# Notebook: a 64-residue minibinder against a bacterial cyclophilin-like domain-containing protein

The target is a cyclophilin-like domain-containing protein from Bacteria.

Target sequence: MFKPALLALASLAAVPFWSISADTGGIKVKITTGNQVMTATFYNNATTRELISRFPLTLPMEDLYNREMCYRFPEALPANELQTSGYEVGDIVYWAPRHSFVIMYEQNGERISNLQKIGRIHSGVGVFRHTGNADVTFEVAN

Starting binder sequence: VLVQEKNGVRIYRVRRRLADVDDDAPVIDDVSELDDDAPPGEYVVPVGDGQVNVYVVVRDDDDQ

The predicted pose of the binder on its target:
């Protein structure tokens, strides 16, 4: 006799069986600037897959608006989950209109249109409040 | 508060009530729409609850 615990619960949660594990997973990323090392989790989406395919990346990021570290790609990245949303300190996002790859280190209260969520830095993002423009290296963490 | 200074341009951010802002000030989606060529002036970014962030673009020679 099979157990009904199988799947009815998964479908009752409005989460199809095949999607259960994908929502909790992510790629661990090591982020380095100067002698500072941080870890982040990148979500699984078209944008993050493209970014990770280019890792390791060292990007010259600009400190802008007392809000963010920003690098603007010369070509648009694929992004199919654009939304208007607020953000949290530690969020990594892609802002499609200017191809911007962004680390949010300060909360200014804005809701931003055309935003693809990329990932989140677990701790240490506050170093960016006093680094200024800097090279930031992204690589898959082991 | 000063939030950016480069190439002779300063940008300040001030939180205000929407009702207190000049009706003619342009509304933009986000501060990152402002490029190096943005004219001096006030730019309004909504933040909800009847409030806005106002970004003020000033050139260096306007400080004298």
């Amino acid at each position: 006799m099979f157990k009904p615990a199988l799947l009815a619960l998964a479908s009752l949660a409005a989460v199809p069986f095949w999607s259960i594990s994908a929502d909790t997973g992510g790629i661990k990323v090591k982020i380095t600037t100067g002698n500072q090392v941080m870890t982040a989790t990148f979500y699984n989406n078209a944008t993050t897959r493209e970014l990770i395919s280019r890792f390791p990346l060292t990007l010259p990021m600009e400190d802008l608006y007392n809000r963010e570290m920003c690098y603007r790609f010369p070509e648009a990245l694929p992004a199919n989950e654009l939304q208007t949303s607020g953000y949290e300190v530690g969020d990594i996002v892609y802002w499609a209109p200017r191809h911007s790859f962004v680390i949010m280190y300060e909360q200014n209260g804005e809701r931003i249109s055309n935003l693809q969520k990329i990932g989140r830095i677990h701790s240490g993002v506050g170093v960016f409040r006093h680094t200024g423009n800097a090279d930031v290296t992204f690589e898959v963490a082991n | 508060v000063l939030v950016q200074e480069k190439n002779g341009v300063r940008i300040y951010r001030v939180r205000r009530r929407l009702a207190d802002v000049d009706d003619d000030a342009p509304v933009i989606d986000d501060v990152s729409e402002l490029d190096d060529d943005a004219p001096p002036g006030e730019y309004v970014v909504p933040v909800g609850d009847g409030q806005v962030n106002v970004y003020v673009v000033v050139r260096d020679d306007d400080d004298q």

Every structure and every change in binding described here is computed; none has been measured.

Variant 1. Two substitutions enter the starting design, which is the first running best: Leu2 to Glu and Val3 to Leu. Both residues sit on the binder's first strand. Leu2 forms a hydrogen bond through its backbone to the target's Asn66, while Val3 pairs backbone to backbone with Asn66 and lies against the target's Tyr65 and Asn66. The double variant is a poorer predicted binder, and the starting design stays the running best. Glu2 now only grazes Asn66. Leu3 still rests on Tyr65 and keeps a backbone hydrogen bond to Asn66, but the backbone-to-backbone pairing is gone. The weaker hold on Asn66 probably contributes, though the two substitutions cannot be separated.

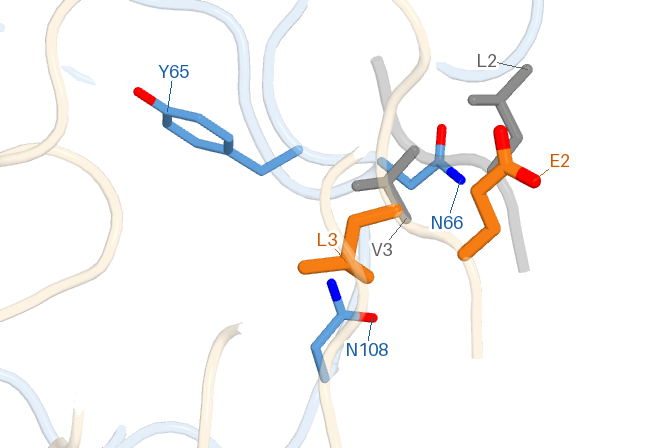
Close-up of Leu2 to Glu and Val3 to Leu, with the old side chains in gray, the new ones in orange and the target's Tyr65, Asn66 and Asn108 in blue. Here and below, any dashes link polar atoms that lie close in one sampled model; some don't hold up in repeat predictions, and the text doesn't count them.

Variant 2. Val3 to Leu returns, this time with Asn53 to Gln on the fourth strand. Val3 has the contacts just described; the side chain of Asn53 hydrogen-bonds to the backbone of the target's Asn108 and to Glu110. Computed binding goes down, and neither substitution is kept. The model does not settle on a placement for the new side chains, so their contacts cannot be read. Gln carries the same amide as Asn on a longer chain, which may fit less well here, but the result belongs to the pair.

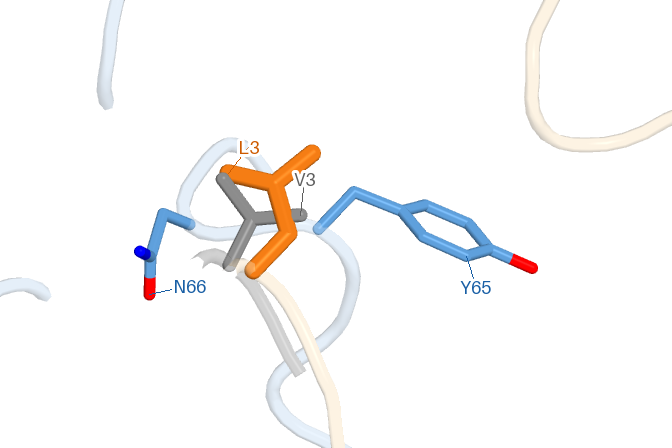
Close-up of Val3 to Leu beside the target's Tyr65 and Asn66.

Variant 3. Val31 to Thr is combined with Tyr55 to Glu. Val31, in a loop, rests against the target's Tyr65; Tyr55, on the fourth strand, hydrogen-bonds to the target's Glu110. The modelled interface deteriorates badly, and the running best is unchanged. Again the new residues have no dependable placement. One likely factor is charge: Glu55 would bring a second negative group to the neighborhood of Glu110. How much the loss of Val31 adds is unknown.

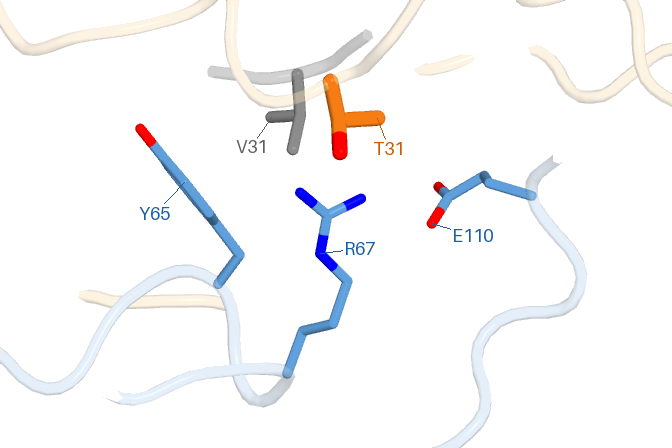
Close-up of Val31 to Thr, the variant laid onto the earlier design's pose, with the target's Tyr65, Arg67 and Glu110.

Variant 4. Arg13 to Tyr, on the second strand, comes with Val47 to Gly, on the third. The side chain of Arg13 hydrogen-bonds to the backbone of the target's Tyr65 and to Asn108, against which it also lies. Val47 covers the target's Gly109 and Glu110. This variant is predicted to bind far worse and is dropped. No reliable contacts emerge for either new residue. Tyr lacks the positive charge of Arg, and Gly has no side chain to cover anything, so either change could plausibly cost binding; the pair does not show which matters more.

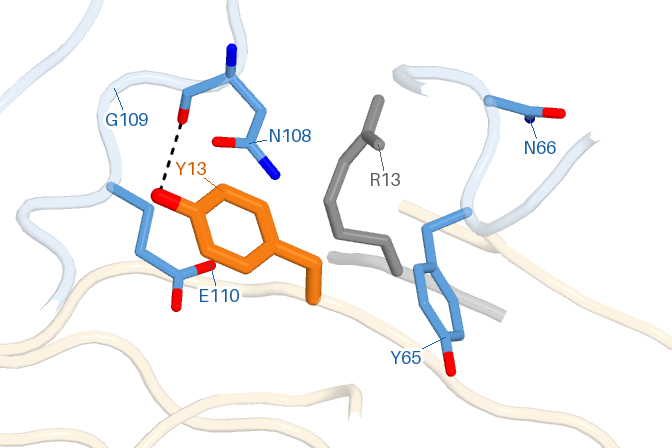
Close-up of Arg13 to Tyr with the target's Tyr65, Asn66, Asn108, Gly109 and Glu110.

Variant 5. Val31 to Leu is a single substitution in the loop, where Val31 lies against the target's Tyr65. The change is predicted to destabilize the complex, and Val31 stays. Leu31 still touches Tyr65, and the binder's Tyr55 even gains contact with the target's Glu110, while Arg13 loses its hydrogen bond to the backbone of Tyr65. Since the greasy contact survives, the larger side chain may simply fit less well, but the contacts do not settle the matter.

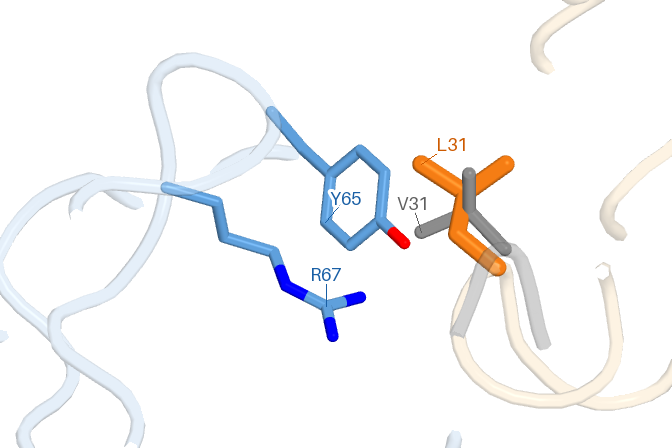
Close-up of Val31 to Leu with the target's Tyr65 and Arg67.

Variant 6. Tyr55 to Met replaces an aromatic residue on the fourth strand whose hydrogen bond reaches the target's Glu110. Predicted binding hardly moves, and the starting design remains the running best. That is surprising on contacts alone: Met55 holds nothing steadily on the target, Arg13 loses its bond to the backbone of Tyr65, and Asn53 loses its bond to Glu110. The contacts do not explain why so little changes.

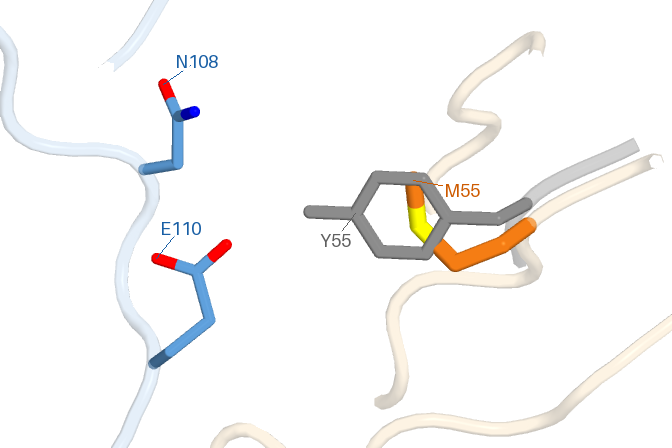
Close-up of Tyr55 to Met with the target's Asn108 and Glu110.

Variant 7. Asp30 to Ser, in the loop, is paired with Val47 to Ala, on the third strand. Asp30 forms a salt bridge with the target's Arg67 and touches Ile112, but its negative charge also lies close to the target's Glu110. Val47 covers Gly109 and Glu110. The pair is a better predicted binder, and both substitutions are carried forward in a new running best. Ser30 keeps a hydrogen bond to Arg67 and now meets Trp95, while Ala47 makes only light contact with Gly109, Glu110 and Arg111. Elsewhere, Ser32 hydrogen-bonds to Arg72, the backbone of Leu34 to Tyr65, and Asp35 forms a salt bridge with Arg98; Arg13 loses its bond to the backbone of Tyr65. Removing the like charge near Glu110 is a plausible help, though this variant alone cannot divide the credit.

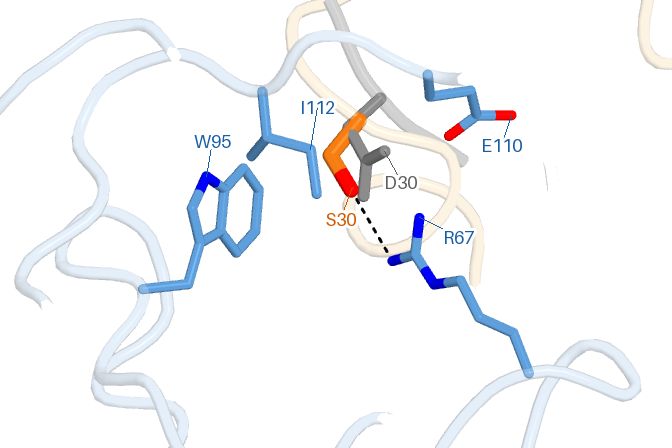
Close-up of Asp30 to Ser with the target's Arg67, Trp95, Glu110 and Ile112.

Variant 8. Glu33 to Met changes a loop residue that lies against the target's Trp95. The modelled interface improves, and Met33 joins the running best. Met33 covers both Trp95 and Arg98, and nearby Asp29 gains contact with Trp95 and a hydrogen bond to the target's Asn114. A flexible, greasy side chain probably suits the broad aromatic face of Trp95 better than a charged one.

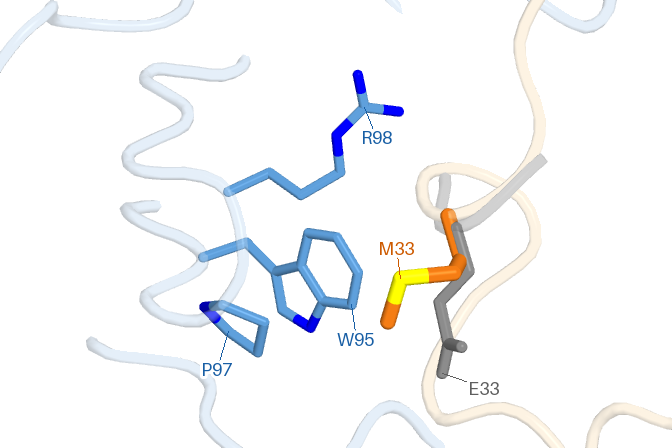
Close-up of Glu33 to Met with the target's Trp95, Pro97 and Arg98.

Variant 9. Val3 to Tyr, on the first strand, is tried with Met33 to Leu, in the loop. Val3 still pairs with the backbone of the target's Asn66 and touches Tyr65; Met33 covers Trp95 and Arg98. Computed binding goes down sharply, and the running best keeps Val3 and Met33. The model gives no trustworthy placement for either newcomer. Tyr is much larger than Val and may not fit at position 3, but the exchange at position 33 is tested only in its company.

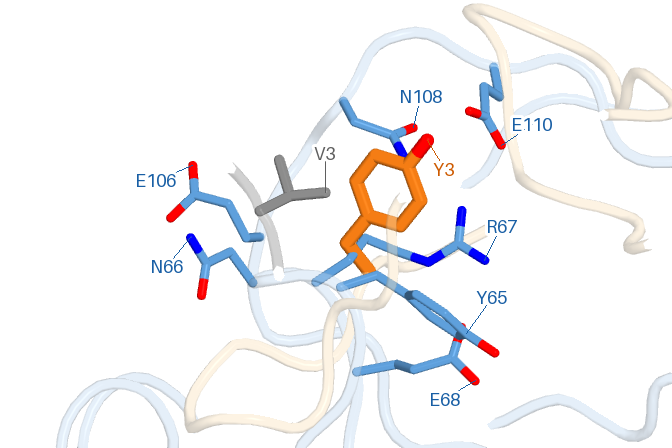
Close-up of Val3 to Tyr, the variant laid onto the earlier design's pose, with the target's Tyr65, Asn66, Arg67, Glu68, Glu106, Asn108 and Glu110.

Variant 10. Val45 to Tyr is a lone substitution on the third strand, where Val45 rests against the target's Glu110. It is predicted to destabilize the complex severely, and Val45 remains. The new ring has no settled position in the model. With nothing else changed, the likeliest reading is that this spot has room for a compact side chain but not for a bulky aromatic one.

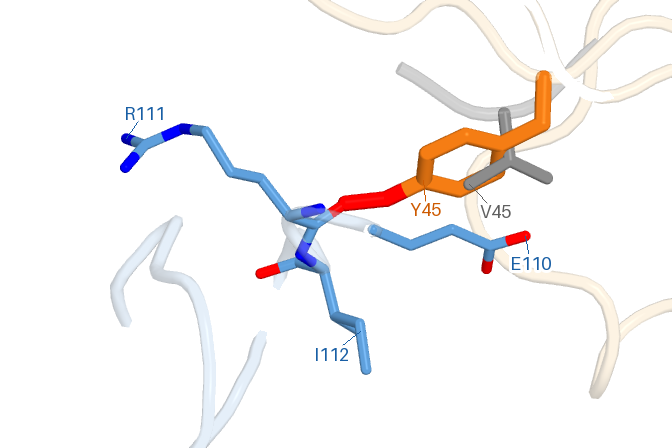
Close-up of Val45 to Tyr with the target's Glu110, Arg111 and Ile112.

Variant 11. Val3 to Phe is joined by Tyr55 to Leu. Val3 has its usual contacts with the target's Tyr65 and Asn66. Tyr55 is now better engaged than in the starting design, with hydrogen bonds to Asn108 and Glu110 and its side chain lying against Glu110. The double variant is a much poorer predicted binder and is set aside. Neither new side chain can be placed with confidence. Phe adds bulk at position 3, and Leu cannot form the side-chain hydrogen bonds of Tyr; either may contribute, and the pair does not say how much.

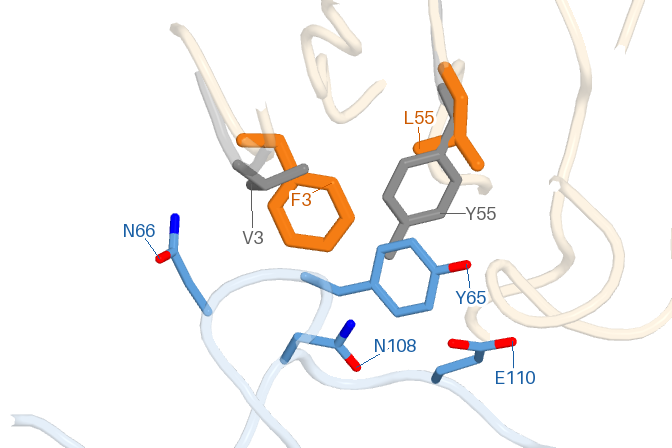
Close-up of Val3 to Phe and Tyr55 to Leu with the target's Tyr65, Asn66, Asn108 and Glu110.

Variant 12. Ser30 to Asp restores the starting residue at this loop position, alone. Ser30 hydrogen-bonds to the target's Arg67 and touches Trp95 and Ile112. The variant is predicted to bind worse, so Ser30 is retained. Asp30 regains its salt bridge with Arg67 but again sits near the like charge of Glu110. Val31 gains a backbone hydrogen bond to Glu110, while Asp29 loses its contacts with Trp95 and Ser113 and its bond to Asn114. The attraction to Arg67 apparently does not repay repulsion from Glu110 and the losses at Asp29.

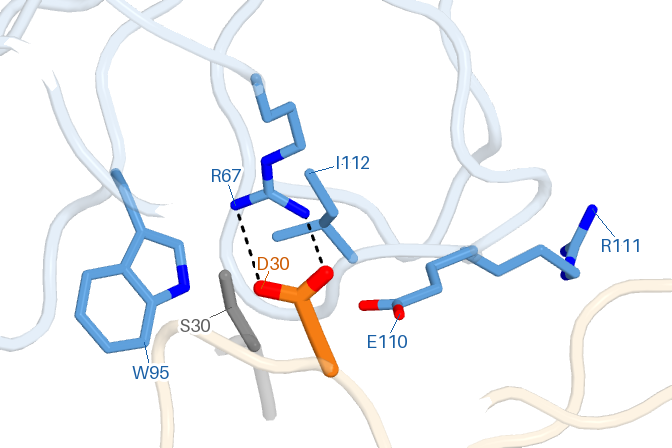
Close-up of Ser30 to Asp with the target's Arg67, Trp95, Glu110, Arg111 and Ile112.

Variant 13. Tyr55 to Gln is tested by itself. In the running best, Tyr55 hydrogen-bonds to the target's Asn108 and Glu110 and lies against Glu110. The modelled interface deteriorates greatly, and Tyr55 stays. Where Gln55 would sit is unclear. Gln can still form hydrogen bonds but has no aromatic ring, so polarity alone seems not to replace Tyr. The contrast with the near-neutral Met55 may reflect the earlier background, in which Tyr55 had fewer contacts to lose.

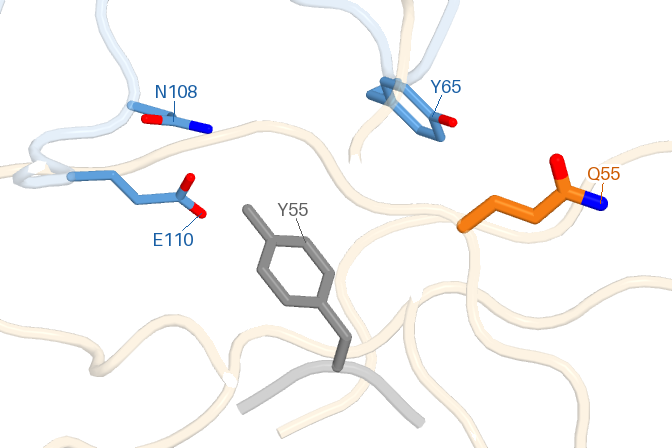
Close-up of Tyr55 to Gln, the variant laid onto the earlier design's pose, with the target's Tyr65, Asn108 and Glu110.

Variant 14. Leu2 to Met, on the first strand, accompanies Val31 to Pro, in the loop. By now Leu2 only skims the target's Asn66, and Val31 lies against Tyr65. The pair is a poorer predicted binder, and the running best stands. Met2 touches Asn66 as lightly as Leu2 did. Pro31 keeps its contact with Tyr65 and adds a backbone hydrogen bond to it, and Arg13 regains its bond to the Tyr65 backbone, but Ser32 loses its bond to Arg72. That last loss fits the result, perhaps because the rigid proline disturbs its neighbor, though the substitutions remain unseparated.

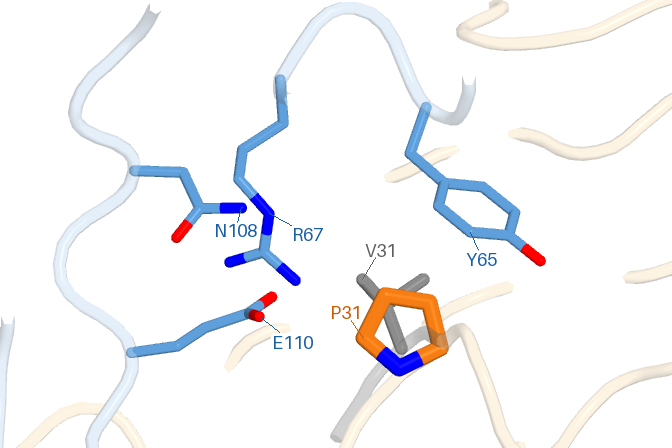
Close-up of Val31 to Pro with the target's Tyr65, Arg67, Asn108 and Glu110.

Variant 15. Leu2 to Gln again alters the lightly placed residue near the target's Asn66, now on its own. Predicted binding stays about level, and Leu2 is kept. Gln2 meets Asn66 just as faintly. A side chain with so little contact probably has little influence, whether greasy or polar.

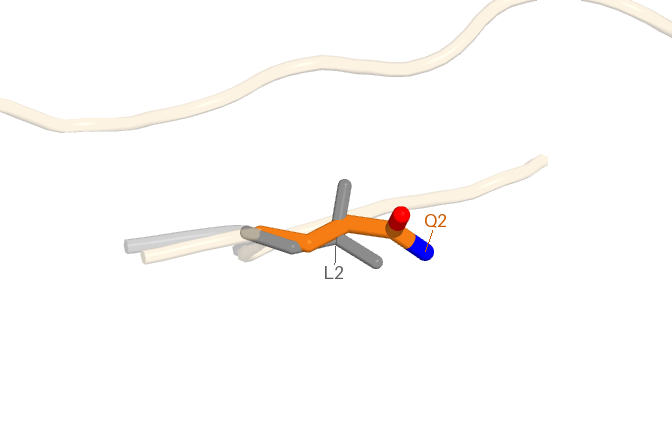
Close-up of Leu2 to Gln, where no target residue is close enough to be drawn.

Variant 16. Ser32 to Pro changes one of the busiest loop residues. The side chain of Ser32 hydrogen-bonds to the target's Glu68 and Arg72, its backbone bonds to Arg72 and Arg98, and it also touches Trp95. The substitution is predicted to destabilize the complex strongly, and Ser32 remains. Pro32 keeps only the contact with Trp95; Asp29 loses Trp95 and Asn114, and Ser30 loses its bond to Arg67. Proline has neither the hydroxyl of Ser nor a backbone N-H, which likely accounts for much of the lost bonding.

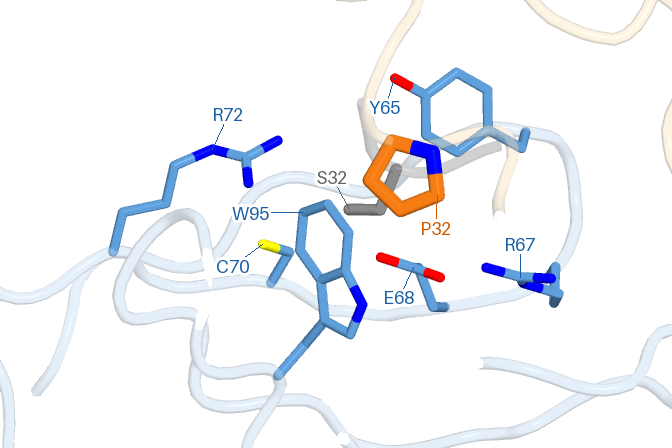
Close-up of Ser32 to Pro with the target's Tyr65, Arg67, Glu68, Cys70, Arg72 and Trp95.

Variant 17. Arg15 to Glu, on the second strand, comes with Ser32 to Ala, in the loop. The side chain of Arg15 hydrogen-bonds to the backbone of the target's Asn108; Ser32 has the network just described. The pair is predicted to bind far worse, and both original residues stay. Glu15 finds no lasting partner on the target, and Ala32 touches Tyr65 and Trp95 without the hydrogen bonds. Val3 now pairs with the backbone of Tyr65, Ser30 bonds to Glu110, and Asp29 trades its contacts with Trp95 and Asn114 for a bond to Ser113. Ala lacks the hydroxyl of Ser, a probable part of the loss, but the charge reversal at position 15 may count as well.

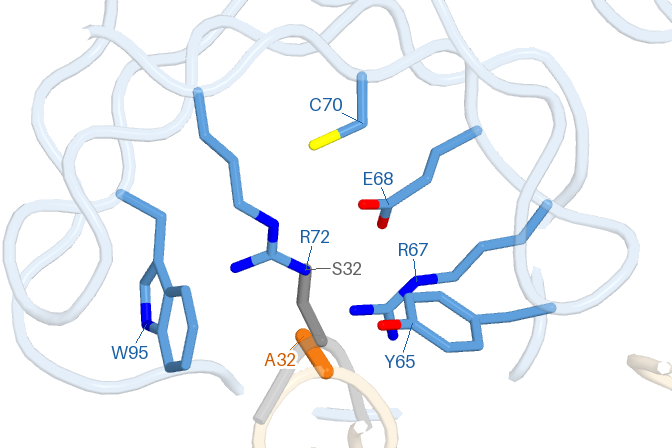
Close-up of Ser32 to Ala with the target's Tyr65, Arg67, Glu68, Cys70, Arg72 and Trp95.

Variant 18. Val3 to Ile is made alone on the first strand, where Val3 touches the target's Tyr65 and Asn66 and pairs with the Asn66 backbone. Computed binding goes up, and Ile3 enters the running best. Ile3 keeps the backbone pairing and its place against Tyr65. Ile11 now reaches Tyr65 too, and Ser30 and the backbone of Val31 each bond to Glu110, while Asn53 loses its bond to Glu110. Ile is slightly larger than Val yet shares its branching next to the backbone, so it probably adds greasy surface without upsetting the strand.

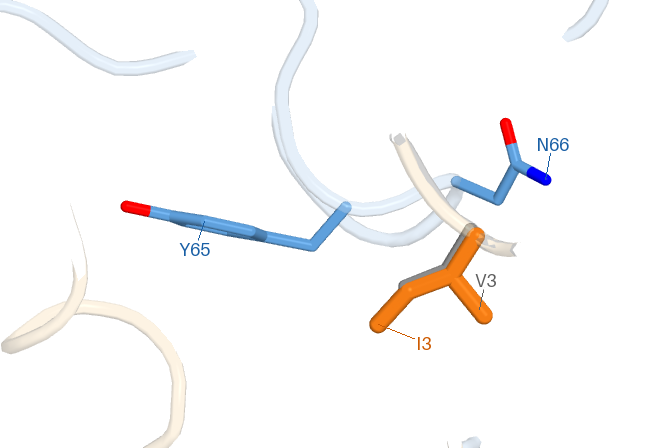
Close-up of Val3 to Ile with the target's Tyr65 and Asn66.

Variant 19. Ala47 to Val restores the starting residue on the third strand, alone. Ala47 makes only light contact with the target's Gly109, Glu110 and Arg111. The variant is a poorer predicted binder, and Ala47 stays. Val47 covers Gly109 and Glu110 more fully, and new hydrogen bonds link Asp29 to Ser113, Ser32 to Arg67 and Asn53 to Glu110. Against that, Arg13 no longer rests on Asn108, and both Asp29 and Ser30 leave Trp95. The extra bulk may shift the binder enough to cost those contacts, though the tally of gains and losses does not prove it.

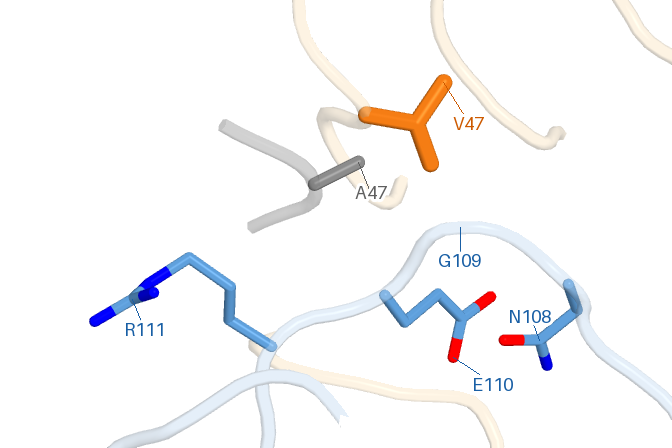
Close-up of Ala47 to Val with the target's Asn108, Gly109, Glu110 and Arg111.

The overall best is therefore the starting design with Val3 to Ile, Asp30 to Ser, Glu33 to Met and Val47 to Ala. It is a far better predicted binder than the design it came from.

Final binder sequence: VLIQEKNGVRIYRVRRRLADVDDDAPVIDSVSMLDDDAPPGEYVVPAGDGQVNVYVVVRDDDDQ

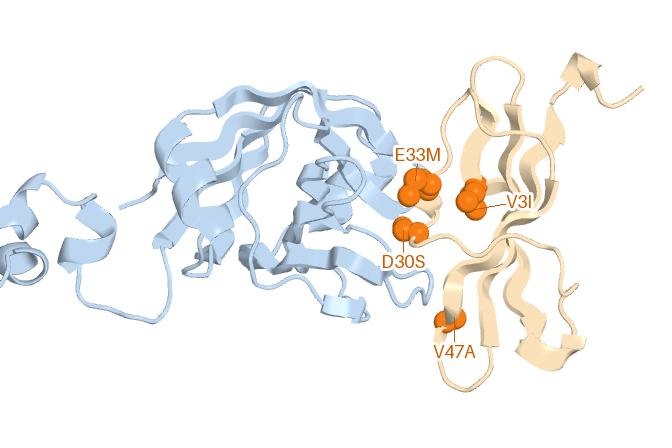
The whole final complex, with the target in pale blue, the binder in pale orange and the side chains that differ from the start as orange spheres.

What the predictions favor is a binder that meets this target with a well-bonded loop, flanked by compact strand residues. The loop from Asp29 to Asp35 carries much of the interface. Position 32 wants a small residue that can hydrogen-bond: Ser reaches the target's Glu68, Arg72 and Arg98, and Pro is costly there. Ala also does badly, but only alongside a change at Arg15. Position 30 favors Ser over Asp, a preference supported when that residue is changed alone; a neutral polar group can serve Arg67 without setting a negative charge beside Glu110. Position 33 favors greasy Met over Glu against Trp95 and Arg98, while Leu is untested on its own. At position 31, Val is preferred to the larger Leu; Thr and Pro fare poorly only in pairs.

On the strands, size matters. Position 3 favors Ile, then Val, beside Tyr65 and the Asn66 backbone. Leu, Tyr and Phe all accompany losses, though never as lone substitutions. Position 45 needs something compact such as Val, and Tyr is to be avoided. Position 47 favors Ala over Val, even though Val touches more of the target, a reminder that more contact is not always better. Gly there is tried only with the loss of Arg13.

Position 55 is best left as Tyr, which serves Asn108 and Glu110. Gln is costly there, whereas Met makes little difference in the starting design, so the need for Tyr may depend on the rest of the interface. Position 2 tolerates Gln and offers little to gain. Arg13, Arg15 and Asn53 hold the target around Asn108 in the models and are sensibly kept, but their own importance is not isolated. The same caution covers the salt bridges from Lys6 to the target's Glu62 and from Asp35 to Arg98: they suit the charges they face, but no substitution tests them.